Side-chain swaps in a nanobody against a Parcubacteria acylphosphatase

The surface covered by this nanobody spans one face of a helix, the neighbouring loops and short stretches of strand on an acylphosphatase from the unclassified Parcubacteria group. All structures and outcomes below are computed predictions, plausible but untested by experiment.

Target sequence: MAYEIRITVYGRVQGVFYRSWIKERADALGLTGYVRNDPDGSVTILAQGPEDAIEKFLRAAERGSRFSRVERIVHETIPIEKSTYADFRTL

Starting nanobody: QVQLQESGGGLVQAGGSLRLSCAASGRTFSIEDMGWFRQAPGKEREFVAAIDWSTGRANYADSVKGRFTISRDNAKNTVYLQMNSLKPEDTAVYYCAAVAYESTSSIKHYWGQGTQVTVSS

Structure prediction before any mutation:
Amino acid sequence: MAYEIRITVYGRVQGVFYRSWIKERADALGLTGYVRNDPDGSVTILAQGPEDAIEKFLRAAERGSRFSRVERIVHETIPIEKSTYADFRTL
Amino acid sequence: QVQLQESGGGLVQAGGSLRLSCAASGRTFSIEDMGWFRQAPGKEREFVAAIDWSTGRANYADSVKGRFTISRDNAKNTVYLQMNSLKPEDTAVYYCAAVAYESTSSIKHYWGQGTQVTVSS
Repeated sequence: MAYEIRITVYGRVQGVFYRSWIKERADALGLTGYVRNDPDGSVTILAQGPEDAIEKFLRAAERGSRFSRVERIVHETIPIEKSTYADFRTL
Repeated sequence: QVQLQESGGGLVQAGGSLRLSCAASGRTFSIEDMGWFRQAPGKEREFVAAIDWSTGRANYADSVKGRFTISRDNAKNTVYLQMNSLKPEDTAVYYCAAVAYESTSSIKHYWGQGTQVTVSS
């Protein structure tokens, strides 16, 4: 069973190496998708994979990188039939 | 391989100013973020300021807000840190840092060698 999570992260999360840290975590967990800086200063993440990997990934996103400060996180997870991304990218 | 070269450090009296520069060089690469960190003797390396390369959005540590300004020159792949109203507590080795894609689309973290800033009372 595969799942897709969409996460929006608010706080000091741009310009603090957050996207590269997110990509490193996603690659380590075998997740596919992307992470992107948004114009309002937030970060959007879309990740696809097994439920246990997504759960671990969400905890990492909440904790943040060493130099980030995550102030608020909004997320939604849905079941999916198959992955629609081949890798995990920063955008 | 990307290399970072800092310049502009030195000795300055409290209340004074310094401007640090850091140029990124190497074969084909695209910068995501660049910024500055510092490490005082006996302390952990701490965040000072960083700038998102595409948007120019800057972030600062609370201890330097209002006194330090980070800026960039996209054409020169260079980030600057203008440090005003310097205090003895700002004494540290200042490190330039960057996150960049190389031609292989691998994302990598880079650190400079550091430049000493000493603020005397």

Numbering is sequential along each chain and follows no antibody scheme. Each variant carries one swap in the nanobody and is compared with the parent sequence, the best design so far.

Leucine in place of Asp33, in CDR1, is expected to give a weaker binder. The aspartate forms a salt bridge with target Arg19 and lies against Gly15 and Phe17. Leucine cannot pair with the arginine's charge, which may explain why the variant has no reliable docked position.

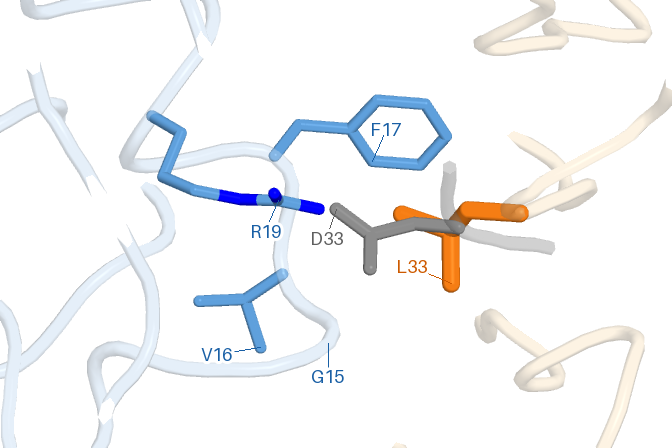
Leucine in place of Asp33 near target Gly15, Phe17 and Arg19, with the old side chain gray, the new one orange and target residues blue. The close-ups each come from a single predicted structure, whose polar contacts are dashed; the text goes by what most predictions agree on, which may be fewer bonds.

With glutamate in place of Arg57, in CDR2, the nanobody is also expected to bind more weakly. The arginine hydrogen-bonds to target Gln14 and the Pro39 backbone, and touches Gly41. Glutamate cannot donate these bonds and may be repelled by nearby target Asp38 and Asp40; its placement is uncertain.

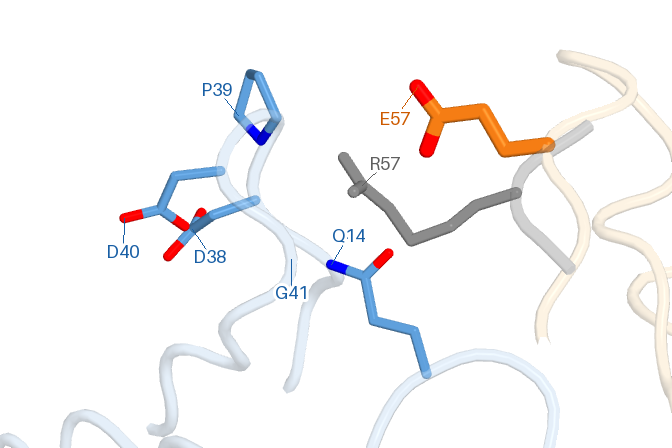
Glutamate in place of Arg57, with target Gln14, Asp38, Pro39 and Asp40.

Valine in place of Ile107, in CDR3, leaves predicted binding about the same. Isoleucine rests against target Ser20 and Lys23, while the shorter valine reaches only Ser20. The starting design remains the parent sequence.

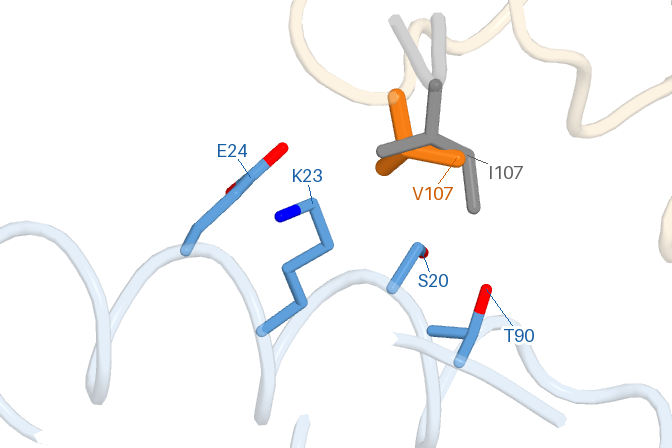
Valine in place of Ile107, with target Ser20 and Lys23.

The variant with leucine in place of Glu32, in CDR1, is expected to be a stronger binder and becomes the parent sequence. Glutamate makes a salt bridge with target Arg19 and a hydrogen bond to Thr90, whereas leucine only grazes Arg19 here. Framework Phe47 also loses contact with target Phe67. These losses do not explain the gain, though removing one of three acidic groups around Arg19 might ease charge crowding.

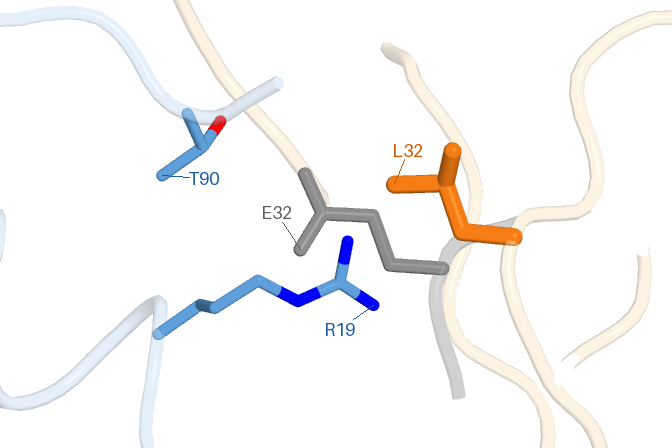
Leucine in place of Glu32, with target Arg19 and Thr90.

On this new background, valine in place of Ile107 again yields a binder of similar expected strength and is not kept. Isoleucine now meets target Ser20 and Thr90, and valine only brushes them, so these contacts appear to contribute little.

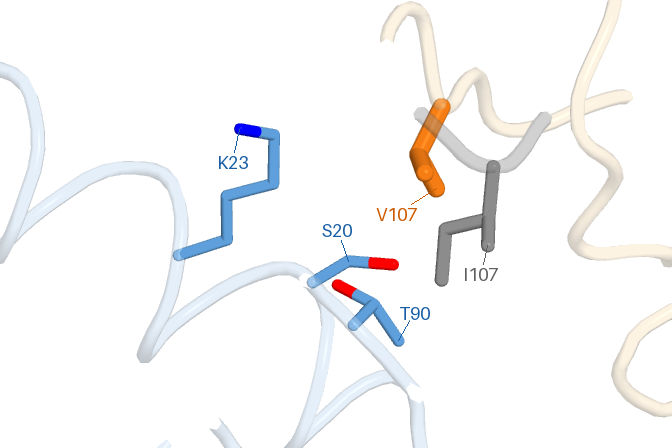
Valine in place of Ile107, with target Ser20, Lys23 and Thr90.

Phenylalanine in place of His109, in CDR3, is expected to make a much weaker binder. Histidine lies against target Phe17 and hydrogen-bonds to Ser20. Phenylalanine offers a larger ring with no polar atoms, so a lost bond or a poor fit could explain why the variant cannot be placed with confidence.

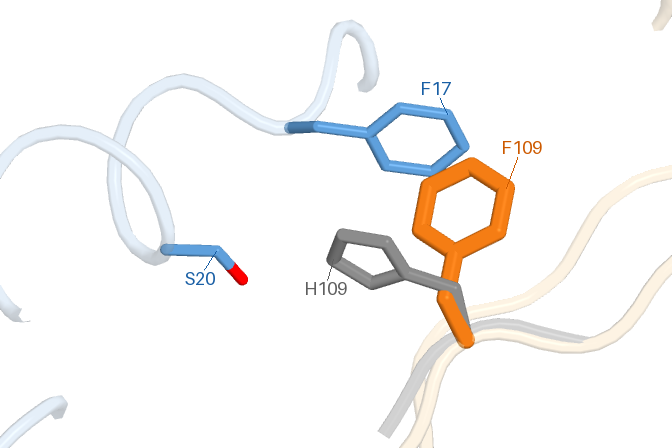
Phenylalanine in place of His109, overlaid on the parent pose with target Phe17 and Ser20.

Leucine in place of Asn59, in CDR2, lowers the expected binding strength. A hydrogen bond to the backbone of target Gln14 gives way to simple contact, probably leaving a polar group without its partner. Binder Arg57 also shifts, leaving target Asp40 and Gly41 and bonding to the Pro39 backbone.

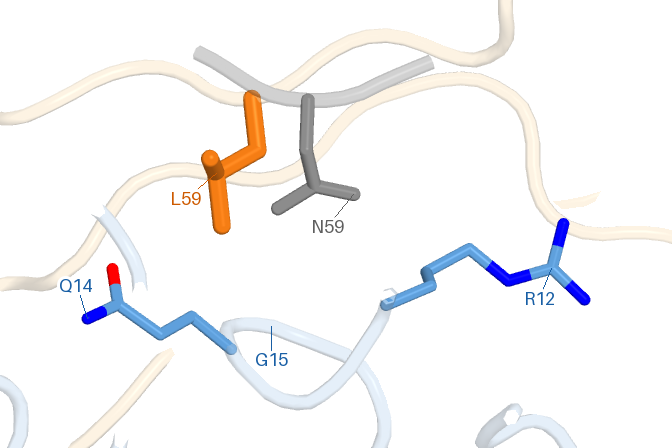
Leucine in place of Asn59, with target Arg12, Gln14 and Gly15.

Leucine in place of Ile107 gives what is expected to be a stronger binder, and the swap is carried forward. The side chain keeps its contact with target Ser20 and exchanges Thr90 for Lys23. Binder Arg57 moves from target Asp40 and Gly41 to Pro39, and binder Tyr101 bonds to Thr90 itself instead of its backbone. Isoleucine and valine both branch next to the main chain, so leucine's more distant branch may fit the helix better.

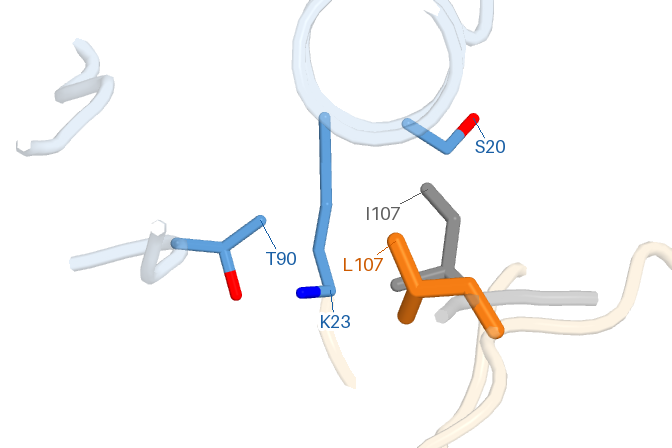
Leucine in place of Ile107, with the earlier binder overlaid on the new pose beside target Ser20, Lys23 and Thr90.

A weaker binder is expected with aspartate in place of Ser54, in CDR2. Neither residue contacts the target consistently, so the effect is probably indirect. Binder His109 and Trp111 lose contact with target Phe17 while Asp33 gains it, Phe47 regains target Phe67, and Arg57 moves from target Pro39 to Gln14. No single shift clearly explains the result.

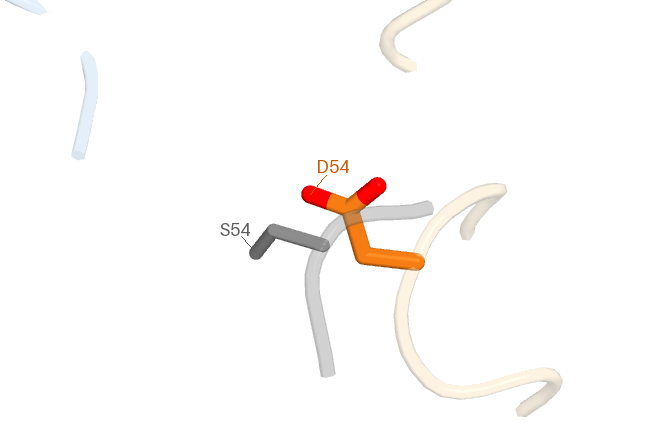
Aspartate in place of Ser54, with no target residue close enough to be drawn.

Tryptophan in place of Tyr101, in CDR3, is expected to weaken binding. Both rings lie against target Lys23, but only tyrosine hydrogen-bonds to Thr90, and binder Leu32 loses its own Thr90 contact in the variant. The larger ring apparently cannot make up for the missing hydroxyl.

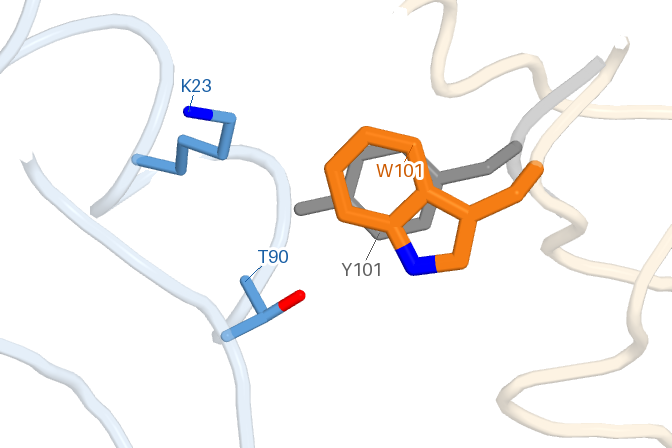
Tryptophan in place of Tyr101, with target Lys23 and Thr90.

The nanobody with glycine in place of Val99, in CDR3, is predicted to be a weaker binder. Valine covers part of target Phe17, which glycine scarcely reaches. Binder Tyr101 gains contacts with target Thr90, but these seem not to offset the lost hydrophobic packing and a possibly looser loop.

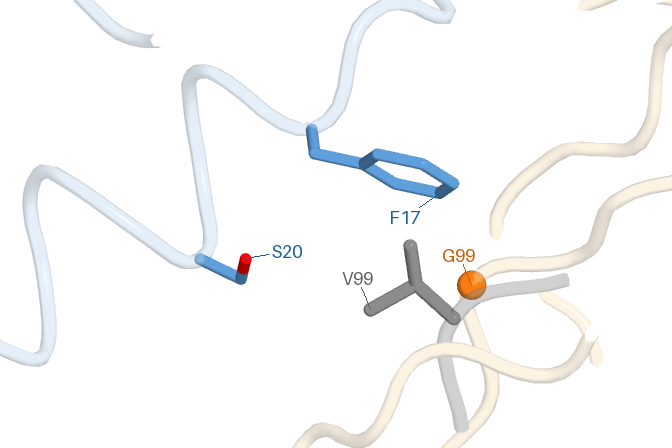
Glycine in place of Val99, with target Phe17 and Ser20.

For threonine in place of Asp52, in CDR2, the expectation is a weaker binder. Threonine preserves the hydrogen bond to target Asn37 but gives up the salt bridge with Arg19. This suggests that the charge matters here, unlike at binder position 32.

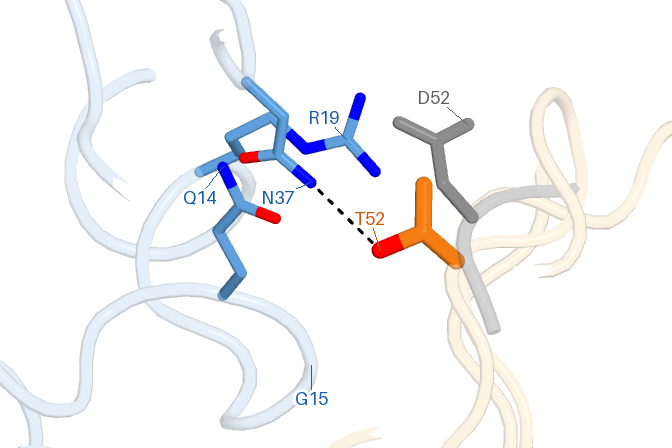
Threonine in place of Asp52, with target Arg19 and Asn37.

Proline in place of Leu32 is expected to produce a far weaker binder. In the current parent sequence, leucine rests against target Arg19 and Thr90, and its backbone hydrogen-bonds to Arg19. Proline makes no lasting contact, and binder Arg57 loses target Pro39. The rigid ring probably bends CDR1 out of a shape that both glutamate and leucine allow.

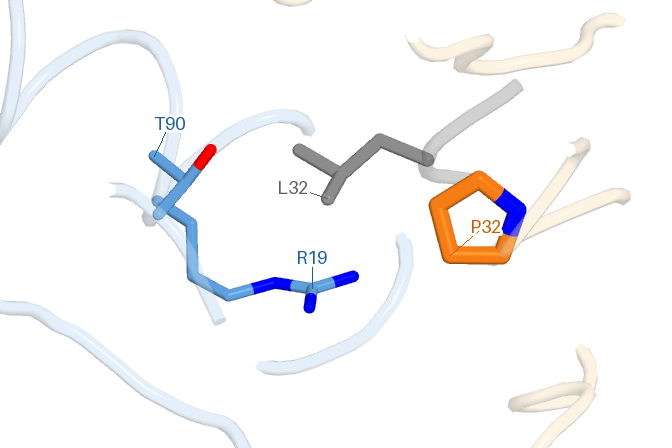
Proline in place of Leu32, with target Arg19 and Thr90.

Arginine in place of Asp52 sharply reduces predicted binding. The aspartate's partners are target Arg19 and Asn37, and the variant finds no dependable arrangement on the target. A bulky positive group facing Arg19 likely adds repulsion to the loss of the salt bridge, consistent with a larger penalty than for threonine.

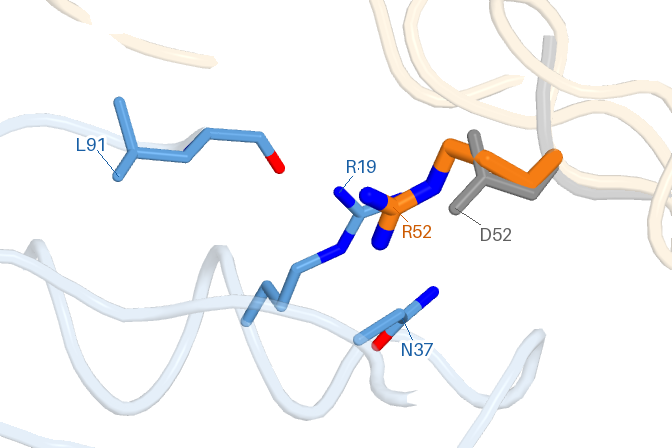
Arginine in place of Asp52, overlaid on the parent pose with target Arg19 and Asn37.

With asparagine in place of Tyr101, the variant is expected to be a weaker binder. It keeps a hydrogen bond to target Thr90 but no longer reaches Lys23. Among other shifts, binder Ala97 and His109 leave target Phe17, and framework Glu44 gains a salt bridge with target Arg66. Together with the tryptophan variant, this suggests that the position benefits from both ring and hydrogen bond.

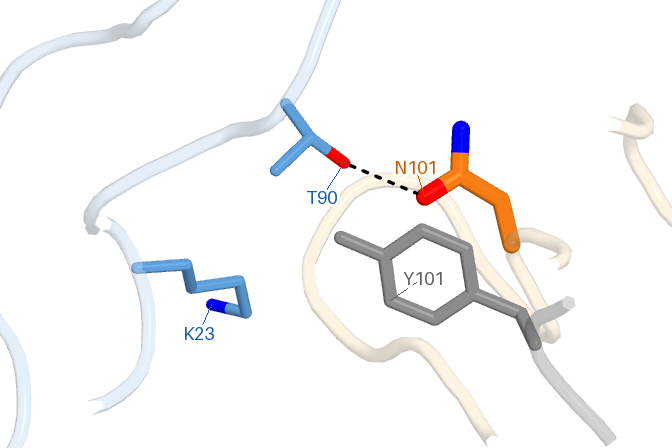
Asparagine in place of Tyr101, with target Lys23 and Thr90.

Proline in place of Thr104, in CDR3, is expected to give a stronger binder and is retained. Neither residue makes persistent contact with the target, so contacts do not account for the gain. Proline may stiffen the loop in a shape suited to binding.

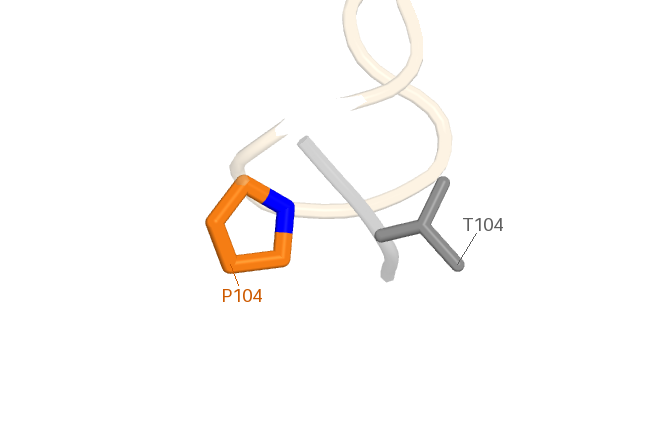
Proline in place of Thr104, with the earlier binder overlaid on the new pose and no target residue close enough to be drawn.

The best design overall combines Leu32, Pro104 and Leu107. It is expected to be a much stronger binder than the starting nanobody, although its interface is predicted with only moderate confidence.

Final nanobody: QVQLQESGGGLVQAGGSLRLSCAASGRTFSILDMGWFRQAPGKEREFVAAIDWSTGRANYADSVKGRFTISRDNAKNTVYLQMNSLKPEDTAVYYCAAVAYESPSSLKHYWGQGTQVTVSS

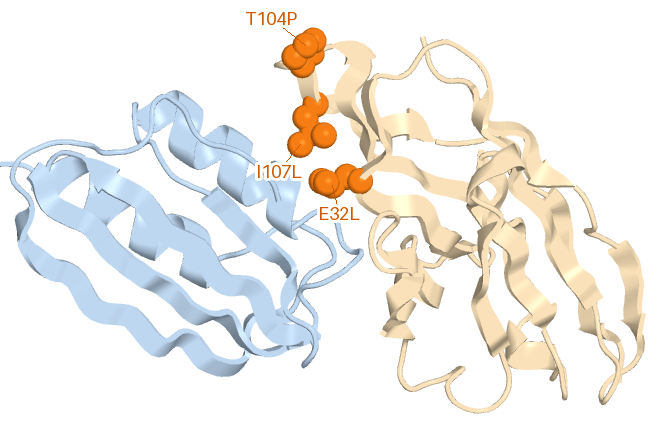
The final complex, with the target pale blue, the nanobody pale orange and the side chains at positions 32, 104 and 107 as orange spheres.

The predictions favor a binder that meets target Arg19 with aspartates at positions 33 and 52 and covers target Phe17 with Val99 and His109, alongside the untested Phe37, Ala97 and Trp111. They favor hydrogen bonding from binder Asn59 to target Gln14, His109 to Ser20 and Tyr101 to Thr90, with Arg57 retained beside target Pro39. Leucine is the preferred residue among those tried at binder positions 32 and 107, and proline suits position 104, away from the contact surface. They disfavor neutral or positive replacements for the two aspartates, added acid at 54 or 57, nonpolar side chains at 59 or 109, glycine at 99, proline at 32, and replacements for Tyr101 that keep only its ring or only its hydrogen bond.